A binder for the plasmid pRiA4b Orf3-like domain-containing protein of a Bacteroidota bacterium faces a mixed chemical problem. The site presents greasy side chains on loops, among polar groups and close to a strongly acidic tail, so a partner must cover hydrocarbon without stranding charges or hydrogen-bonding groups. The structures and binding effects described here are computational predictions, with no experimental measurement behind them.

Target sequence: MIYTFRLISTEADDFVRDMEIGAGNSFLTFHTGIQKALRYDPSQLASFFLCDNEWNRLKEITLLDMYGEEKMHTLTMQEAIISHYVSSKGDKLQYLFDFFSDRALFIELVDTEPAGDPLAPPFVIREKGIPPQQIVMDVLSGDVQDFAETDNDDDIDDEDLLIDPDDLERL

Starting binder, a 78-residue minibinder: SRRLSREELLRMRRIQFMLQFNTRLARKLRRSDGPPNRELAEKVFERAVEEFESTEYGEFVDFARENADTIVAVILAQ

A model of the two together, with the target as the first chain:
């Protein structure tokens, strides 16, 4: 079974991606497919959310379990199979790609094809518009991006600069 | 702003650590000779762990190790 997902953004009105993927793939495979399709930096973190028909976030499927052992039953992208959580046209997901600013893509299952390879890799069948910037240039986001661009050797002489602690100070 | 629990604070610190760690790992792989592979990524991963052990993020290096397979898989998938 092949699923076709439509990816849209509230930040970029002309942005649309229709992506085919085998329904037997993990959400990790879906994540890496999105990263490649949008040319997002794979060093960044992400999560999926299962949503209801009103786009309310229900269940998180996280790339890494950032709560650790303190929060039980965290569902990870590597262990979660797409067809176990998504089965009906109109089923909705969000893809959180910016945790600090809570920026996400909105994803809907728009088509199913029973006669496809359930492990078919992600494949974009429709492209329109420019994706939202993964990293927004401000004081906090710019610091992370600058570190990635300025290092050009294998040896790290000193610790790289840390992210601006403005968000941490609220903690 | 709302109050954050101890758990939410720890989560935020883990996110910040992982962003710094992943950026350094990806940079090291990009600068390495030849195409990246699992063996090279694992070697570069251990170098990054060693560099972070002596920083303010030293308490999080075990978290990176526990998640090494996922981290390496994502970075290599590009």
């Amino acid at each position: 079974m092949i699923y076709t997902f439509r990816l849209i953004s509230t930040e970029a009105d002309d942005f649309v991606r229709d992506m085919e993927i085998g329904a037997g793939n993990s959400f990790l495979t879906f994540h890496t497919g999105i990263q490649k399709a949008l040319r997002y930096d794979p060093s960044q973190l992400a999560s999926f959310f299962l949503c209801d028909n009103e786009w309310n976030r229900l269940k998180e499927i996280t790339l890494l379990d950032m709560y650790g052992e303190e929060k039980m039953h965290t569902l990870t992208m590597q262990e979660a199979i797409i067809s176990h959580y998504v089965s009906s046209k109109g089923d909705k997901l969000q893809y959180l790609f910016d945790f600090f600013s809570d920026r996400a893509l909105f994803i809907e299952l728009v088509d199913t094809e029973p006669a496809g390879d359930p492990l078919a890799p992600p494949f974009v069948i429709r492209e329109k518009g420019i994706p939202p910037q993964q990293i927004v240039m401000d004081v906090l986001s710019g610091d992370v991006q600058d570190f990635a661009e300025t290092d050009n050797d294998d040896d790290i002489d000193d610790e790289d600069l840390l992210i601006d602690p403005d968000d941490l100070e609220r903690l | 702003s709302r109050r954050l629990s101890r758990e939410e604070l720890l989560r935020m610190r883990r996110i910040q650590f992982m962003l710094q760690f992943n950026t350094r790992l990806a940079r090291k792989l990009r600068r390495s000779d030849g195409p990246p592979n699992r063996e090279l990524a694992e070697k570069v991963f251990e170098r990054a762990v060693e560099e972070f052990e002596s920083t303010e993020y030293g308490e999080f290096v075990d978290f990176a190790r526990e998640n090494a397979d996922t981290i390496v898989a994502v970075i290599l998938a590009q």

The binder initially presents its first helix to the target's Leu45, Met66, Phe99 and Phe100, and its third helix to the target's Pro42 and Leu64. Every substitution is made in the binder, on the best design so far.

The first mutant carries p.Met12Arg, and predicted binding rises relative to the starting design. In the first helix, Met12 lies against the target's Phe100 and Leu171, whereas arginine meets Ile163. The binder repositions, forming hydrogen bonds from its Leu4 backbone to the target's Arg170 and from its Glu8 to the target's Tyr67. A cation may suit the acidic stretch around Ile163, although Arg12 shows no salt bridge. The substitution is carried forward.

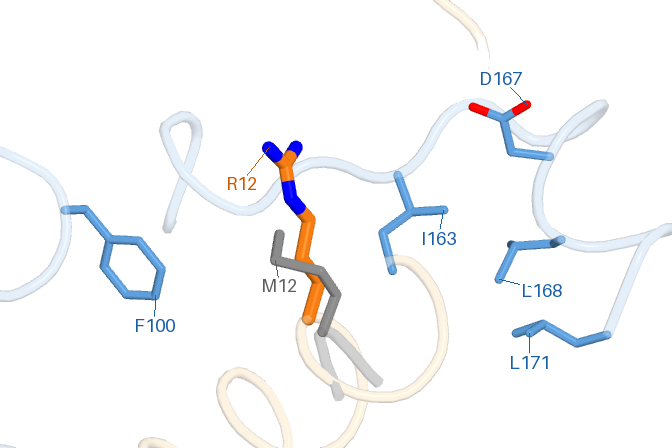
The p.Met12Arg site, with the old side chain gray, the new one orange and target residues, including Phe100, Ile163 and Leu171, blue. Throughout, dashed lines are the polar contacts of just the one model drawn; a bond that most other predictions lack is treated as absent in the text.

As a result of p.Met18Leu, predicted affinity falls sharply. Leucine retains this first-helix methionine's contacts with the target's Leu64 and Met66 and adds Leu45, but the binder moves and its Gln16 and Val74 lose the target's Ile163 and Pro42, respectively. A branched side chain may fit poorly where a flexible one can adapt. Met18 stays.

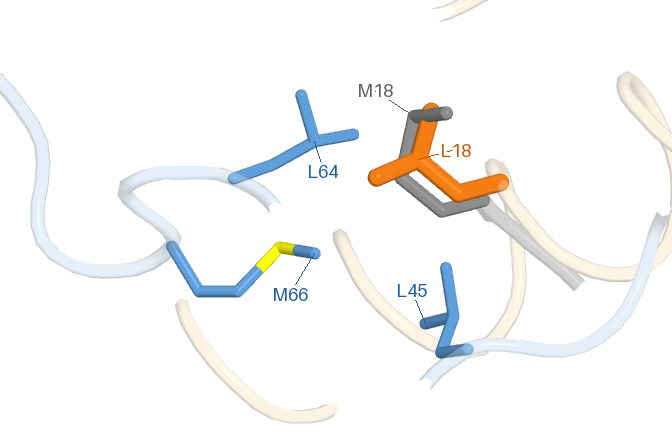
The p.Met18Leu substitution beside the target's Leu45, Leu64 and Met66.

With p.Leu10His, p.Arg11Val, p.Arg24His and p.Val74Tyr, the modelled association seems to deteriorate greatly, and no reliable complex emerges. Beforehand, binder Arg11 rests on the target's Met66, Tyr67 and Phe99, Arg24 pairs with Asp153, Val74 meets Pro42, and Leu10 is peripheral. Shortening Arg11 or enlarging Val74 could each be costly, but the causes cannot be separated. The set is dropped.

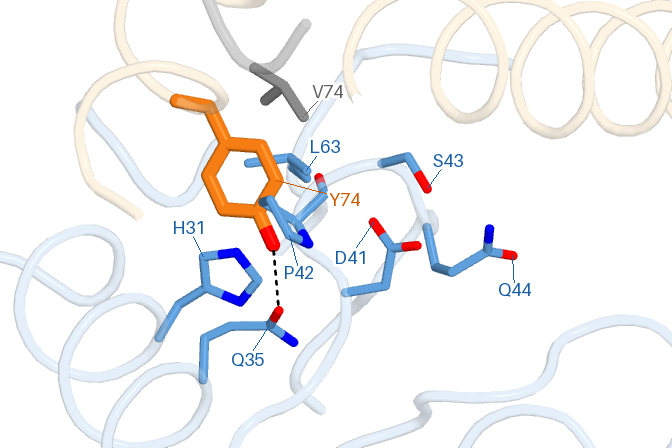
The p.Val74Tyr substitution near the target's His31, Gln35, Pro42 and Leu63.

Combining p.Leu19Asn, p.Arg27Gln, p.Val72Ile and p.Gln78Asn leaves predicted binding about level with the best design so far. Binder Leu19 touches the target's Gln44, Leu45 and Phe100; asparagine gives up Phe100 but hydrogen-bonds to Gln44 and the Leu45 backbone. Binder position 27 loses its salt bridge to the target's Asp153, Asn78 gains a hydrogen bond to Gln35, and position 72 stays clear of the target. Gains and losses may cancel, and none is retained.

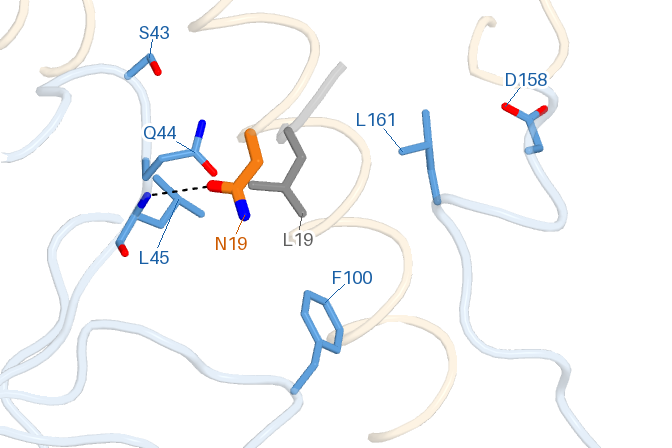
The p.Leu19Asn substitution beside the target's Gln44, Leu45 and Phe100.

As a result of p.Leu9Val, p.Arg13Gln, p.Thr70Asp and p.Gln78Arg, computed affinity drops steeply, leaving the binder's placement uncertain. Its original Leu9 and Arg13 lie along the target's tail, and its Gln78 touches Pro42. Thr70, in the third helix, contacts the target's Leu28 and Leu64 and hydrogen-bonds to the target's own Gln78. A carboxylate between leucines is a plausible, unisolated liability. All are discarded.

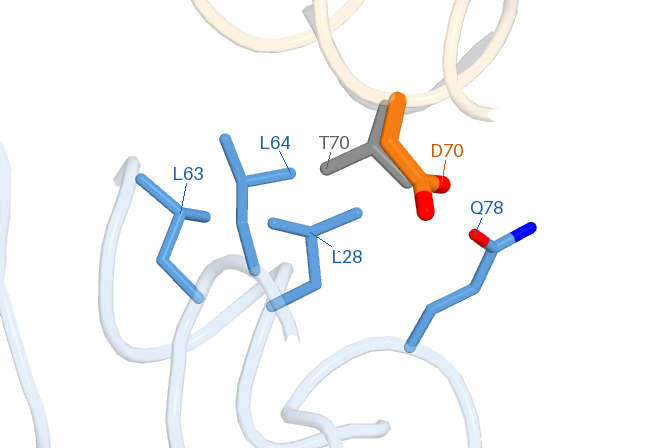
The p.Thr70Asp mutant laid onto the earlier design's pose, near the target's Leu28, Leu64 and Gln78.

With p.Asn22Ala, the predicted association seems to weaken severely, and the model finds no trustworthy arrangement. Binder Asn22, in the first helix, sits against the target's Ser43 and hydrogen-bonds to its backbone. A methyl group cannot supply that bond, which suggests that the amide helps fix the helix against this loop. Asn22 is kept.

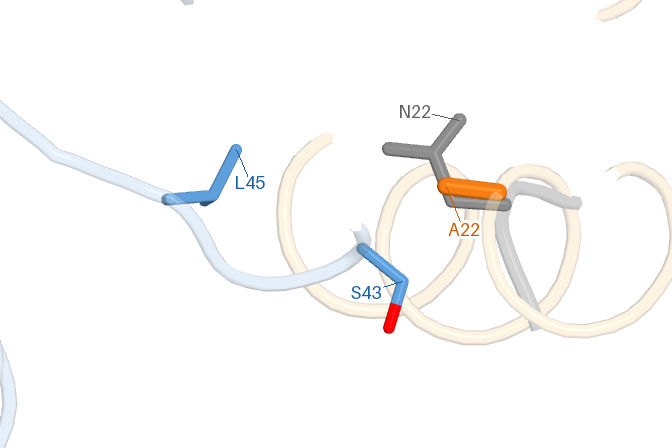
The p.Asn22Ala substitution near the target's Ser43 and Leu45.

The charge reversal p.Glu8Lys puts predicted binding far below that of the best design so far. Binder Glu8 hydrogen-bonds to the target's Tyr67, while lysine finds no lasting partner. The binder shifts, and its Leu4 and Leu9 lose the target's Arg170. Positive charge alone is apparently insufficient, even on an acidic target, and Glu8 remains.

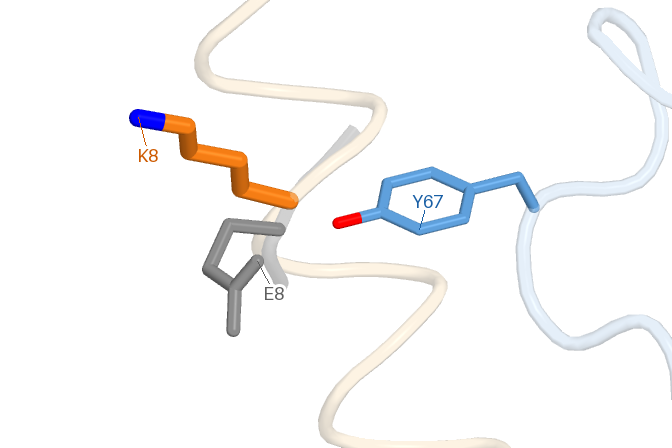
The p.Glu8Lys substitution beside the target's Tyr67.

As a result of p.Leu9Asn, p.Arg27Trp, p.Arg31Lys and p.Ile75Val, expected affinity decreases greatly, with no dependable structure for the complex. Before the change, binder Leu9 contacts the target's Asp167, Arg170 and Leu171, Arg27 and Arg31 form salt bridges with Asp153 and Glu149, and Ile75 touches Pro42. Reduced hydrophobic cover could contribute, but no single substitution can be blamed. None is adopted.

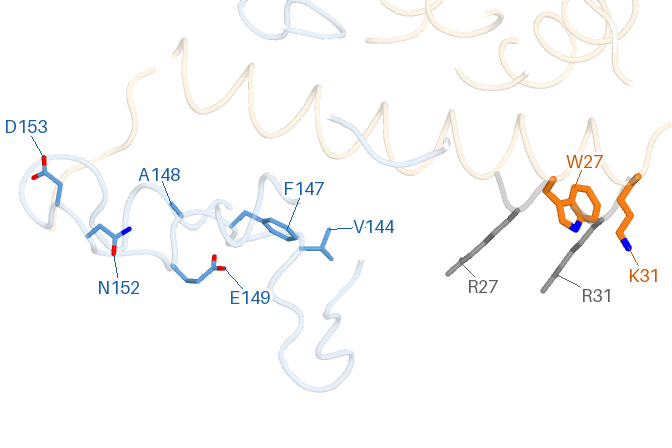
The p.Arg27Trp and p.Arg31Lys substitutions near the target's Phe147, Glu149 and Asp153.

With p.Arg27His, the modelled association seems to hold. The binder moves and loses the salt bridge to the target's Asp153, and histidine makes no persistent contact in its place. That ion pair probably contributes little, as is common where water competes for both charges. The best design so far is unchanged.

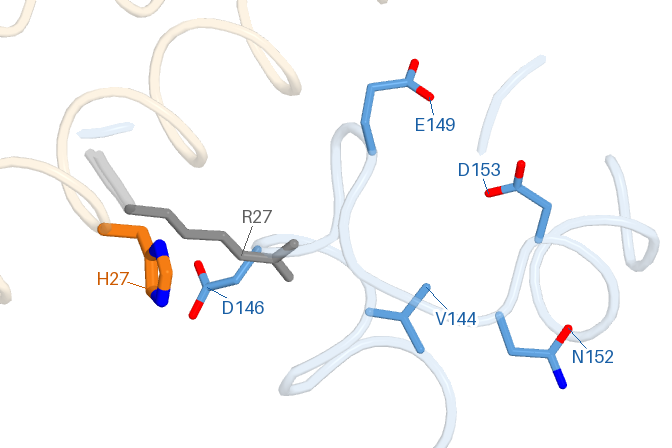
The p.Arg27His substitution near the target's Glu149, Asn152 and Asp153.

The next mutant, p.Arg11Glu, brings predicted binding far down. Binder Arg11 reaches the target's Met66, Tyr67 and Phe99; glutamate keeps only Tyr67, to which it hydrogen-bonds. Despite new contacts elsewhere, binder Glu8 and Arg14 lose their hydrogen bonds to that tyrosine. Arginine's length and charge both plausibly suit this partly aromatic region of an acidic protein, and it stays.

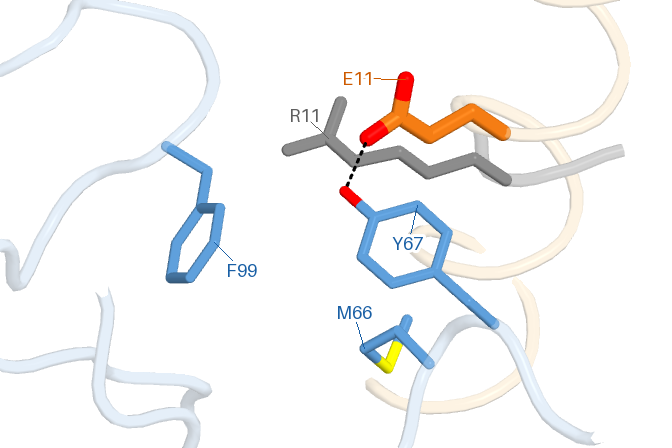
The p.Arg11Glu substitution beside the target's Met66, Tyr67 and Phe99.

As a result of p.Arg3Asp, p.Lys28Arg, p.Arg31Met and p.Ala77Arg, predicted affinity decreases. Binder position 77 exchanges the target's Thr32 for Lys36, Pro42 and a hydrogen bond to the Tyr40 backbone. However, position 31 loses its salt bridge to the target's Glu149, positions 3, 4 and 9 release Arg170, and position 28 remains unengaged. The losses may outweigh the gains, and the mutant is set aside.

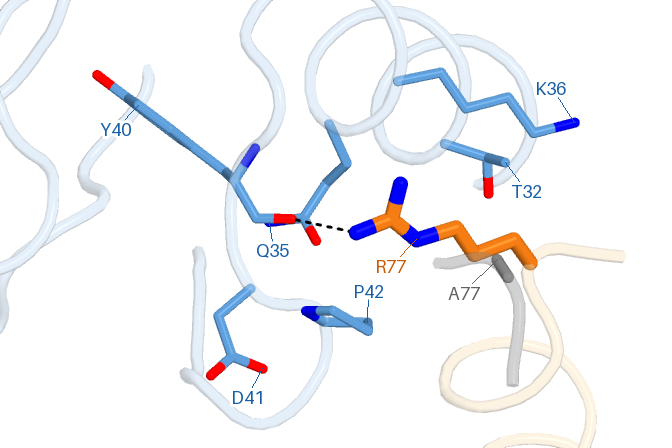
The p.Ala77Arg substitution near the target's Thr32, Lys36, Tyr40 and Pro42.

With p.Ile75Leu, the computed association seems to improve. Both isomers, near the end of the third helix, lie against the target's Pro42, so the contacts do not explain the gain. Leucine may fit the proline ring better or stabilize the helix, which it generally favors more than isoleucine does. This mutant becomes the best design so far.

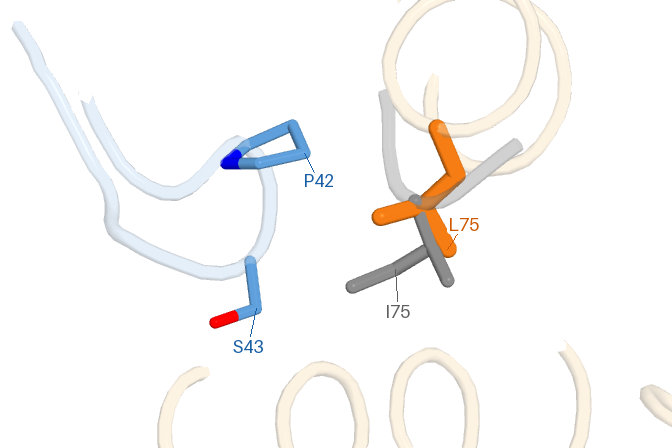
The p.Ile75Leu substitution beside the target's Pro42 and Ser43.

Together, p.Leu19Asn, p.Ala26Leu, p.Glu66Lys and p.Ala73Glu raise predicted binding further. Binder Asn19 again trades nonpolar contact for hydrogen bonds to the target's Gln44 and Leu45 backbone, and Leu26 reaches Pro42 where alanine only grazes Ser43. Two previously unengaged third-helix positions join in: Lys66 pairs with the target's Asp65 and bonds to the Tyr67 backbone, while Glu73 meets Leu28. As the binder resettles, its Thr23 bonds to the target's Ser43, and its Glu8 releases Tyr67. The credit belongs to the group, and all are carried forward.

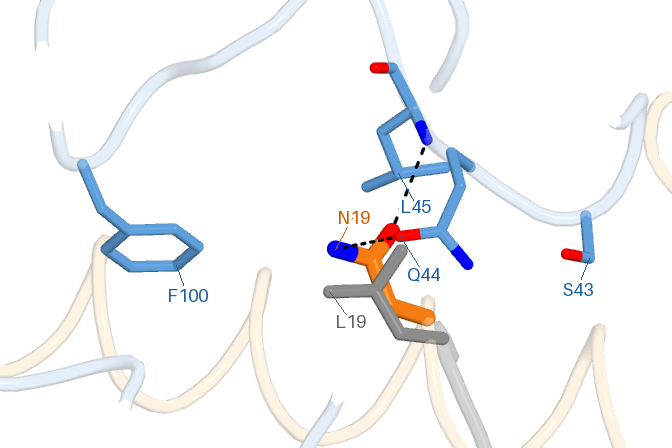
The p.Leu19Asn substitution among the target's Ser43, Gln44, Leu45 and Phe100.

As a result of p.Glu7Arg, p.Arg11Glu, p.Leu26Ile and p.Thr70Tyr, predicted affinity falls a long way. Binder position 11 loses what is now a salt bridge to the target's Glu60, and Tyr70 abandons the target's Leu28 and Leu64. Ile26 still reaches the target's Pro42, while position 7 swaps a like-charged neighbor, Glu70, for another, Lys71. Given its earlier effect alone, p.Arg11Glu is a likely contributor. The set is not kept.

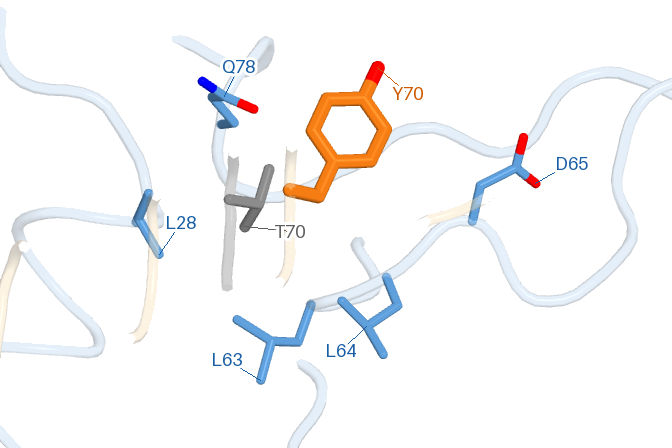
The p.Thr70Tyr substitution near the target's Leu28, Leu64 and Gln78.

With p.Gln16Ala, the modelled association appears essentially unchanged. Binder Gln16 only brushes the target's Phe100 and Ile163, and alanine settles against Phe100 as the binder adjusts. The amide seems dispensable, but with no clear gain, glutamine remains.

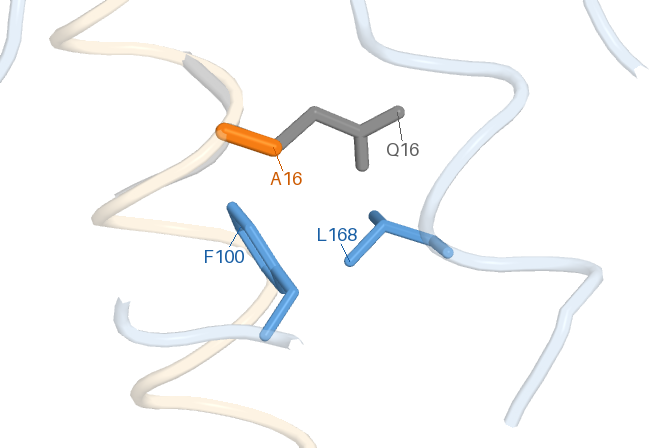
The p.Gln16Ala site, with the old binder laid onto the new pose, near the target's Phe100 and Leu168.

The combination of p.Asn19Tyr, p.Leu26Ala, p.Lys66Val and p.Glu73Gln sends predicted binding well below that of the best design so far. Binder Tyr19 touches the target's Gln44 and Leu140 without asparagine's hydrogen bonds. Ala26 no longer reaches the target's Pro42, Val66 cannot pair with Asp65, and Gln73 scarcely meets Leu28. The result supports the displaced residues collectively, without ranking them, and they stay.

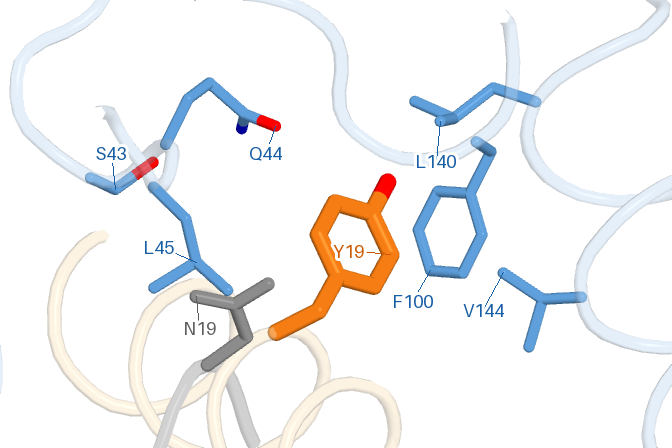
The p.Asn19Tyr substitution near the target's Gln44, Leu45 and Leu140.

As a result of p.Arg12Thr, p.Asn22Ser, p.Thr70Met and p.Val74Ile, computed affinity declines. Binder Thr12 preserves contact with the target's Phe100, and Ile74 firms up a marginal contact with Leu63. Ser22 and Met70 keep their neighbors but lose the hydrogen bonds to the target's Ser43 backbone and Gln78, respectively. Binder Lys66 also parts from the target's Asp65. Lost polar pairing may be responsible, and the mutant is dropped.

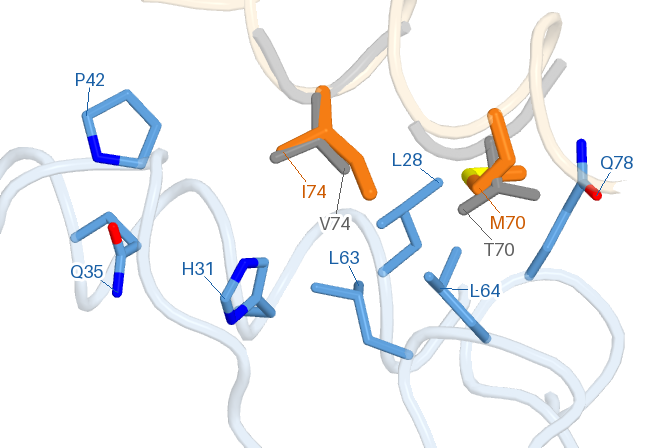
The p.Thr70Met and p.Val74Ile substitutions near the target's Leu28, Leu63, Leu64 and Gln78.

With p.Gln78Asn, the predicted association seems steady. The binder's terminal residue keeps touching the target's Pro42 and adds Lys36, suggesting that either amide serves at this edge. Glutamine is retained.

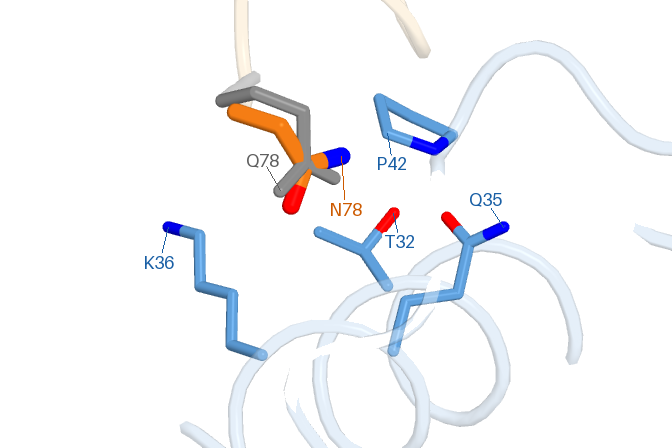
The p.Gln78Asn substitution near the target's Lys36 and Pro42.

The best design overall combines p.Met12Arg, p.Leu19Asn, p.Ala26Leu, p.Glu66Lys, p.Ala73Glu and p.Ile75Leu. Its interface is modelled with confidence, and its predicted binding is far better than at the start.

Final binder: SRRLSREELLRRRRIQFMNQFNTRLLRKLRRSDGPPNRELAEKVFERAVEEFESTEYGEFVDFARKNADTIVEVLLAQ

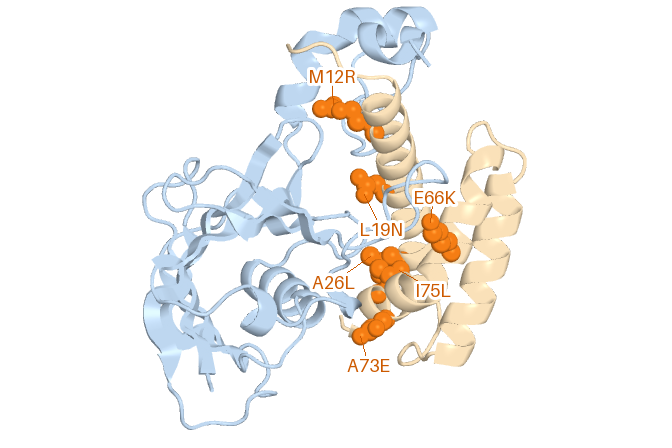
The whole final complex, with the target pale blue, the binder pale orange and side chains that differ from the start as orange spheres.

The predictions favor a binder that covers the target's hydrophobic loop residues and hydrogen-bonds to the backbone beside them. Binder Ile15 and a flexible Met18 cover the target's Leu45, Phe99, Phe100 and Leu64, while Leu75 meets Pro42 and Asn22 bonds to the Ser43 backbone. Arginine is preferred at binder positions 11 and 12. Binder Asn19, Leu26, Lys66 and Glu73 are favored as a group, and a small, hydroxyl-bearing Thr70 appears to suit the target's Leu28, Leu64 and Gln78, though it is never varied alone. Binder positions 16, 27 and 78 tolerate the single replacements tried. The predictions argue against lysine at binder position 8, glutamate at 11, leucine at 18 and alanine at 22, and against assuming that an extra contact compensates for disturbing those around it.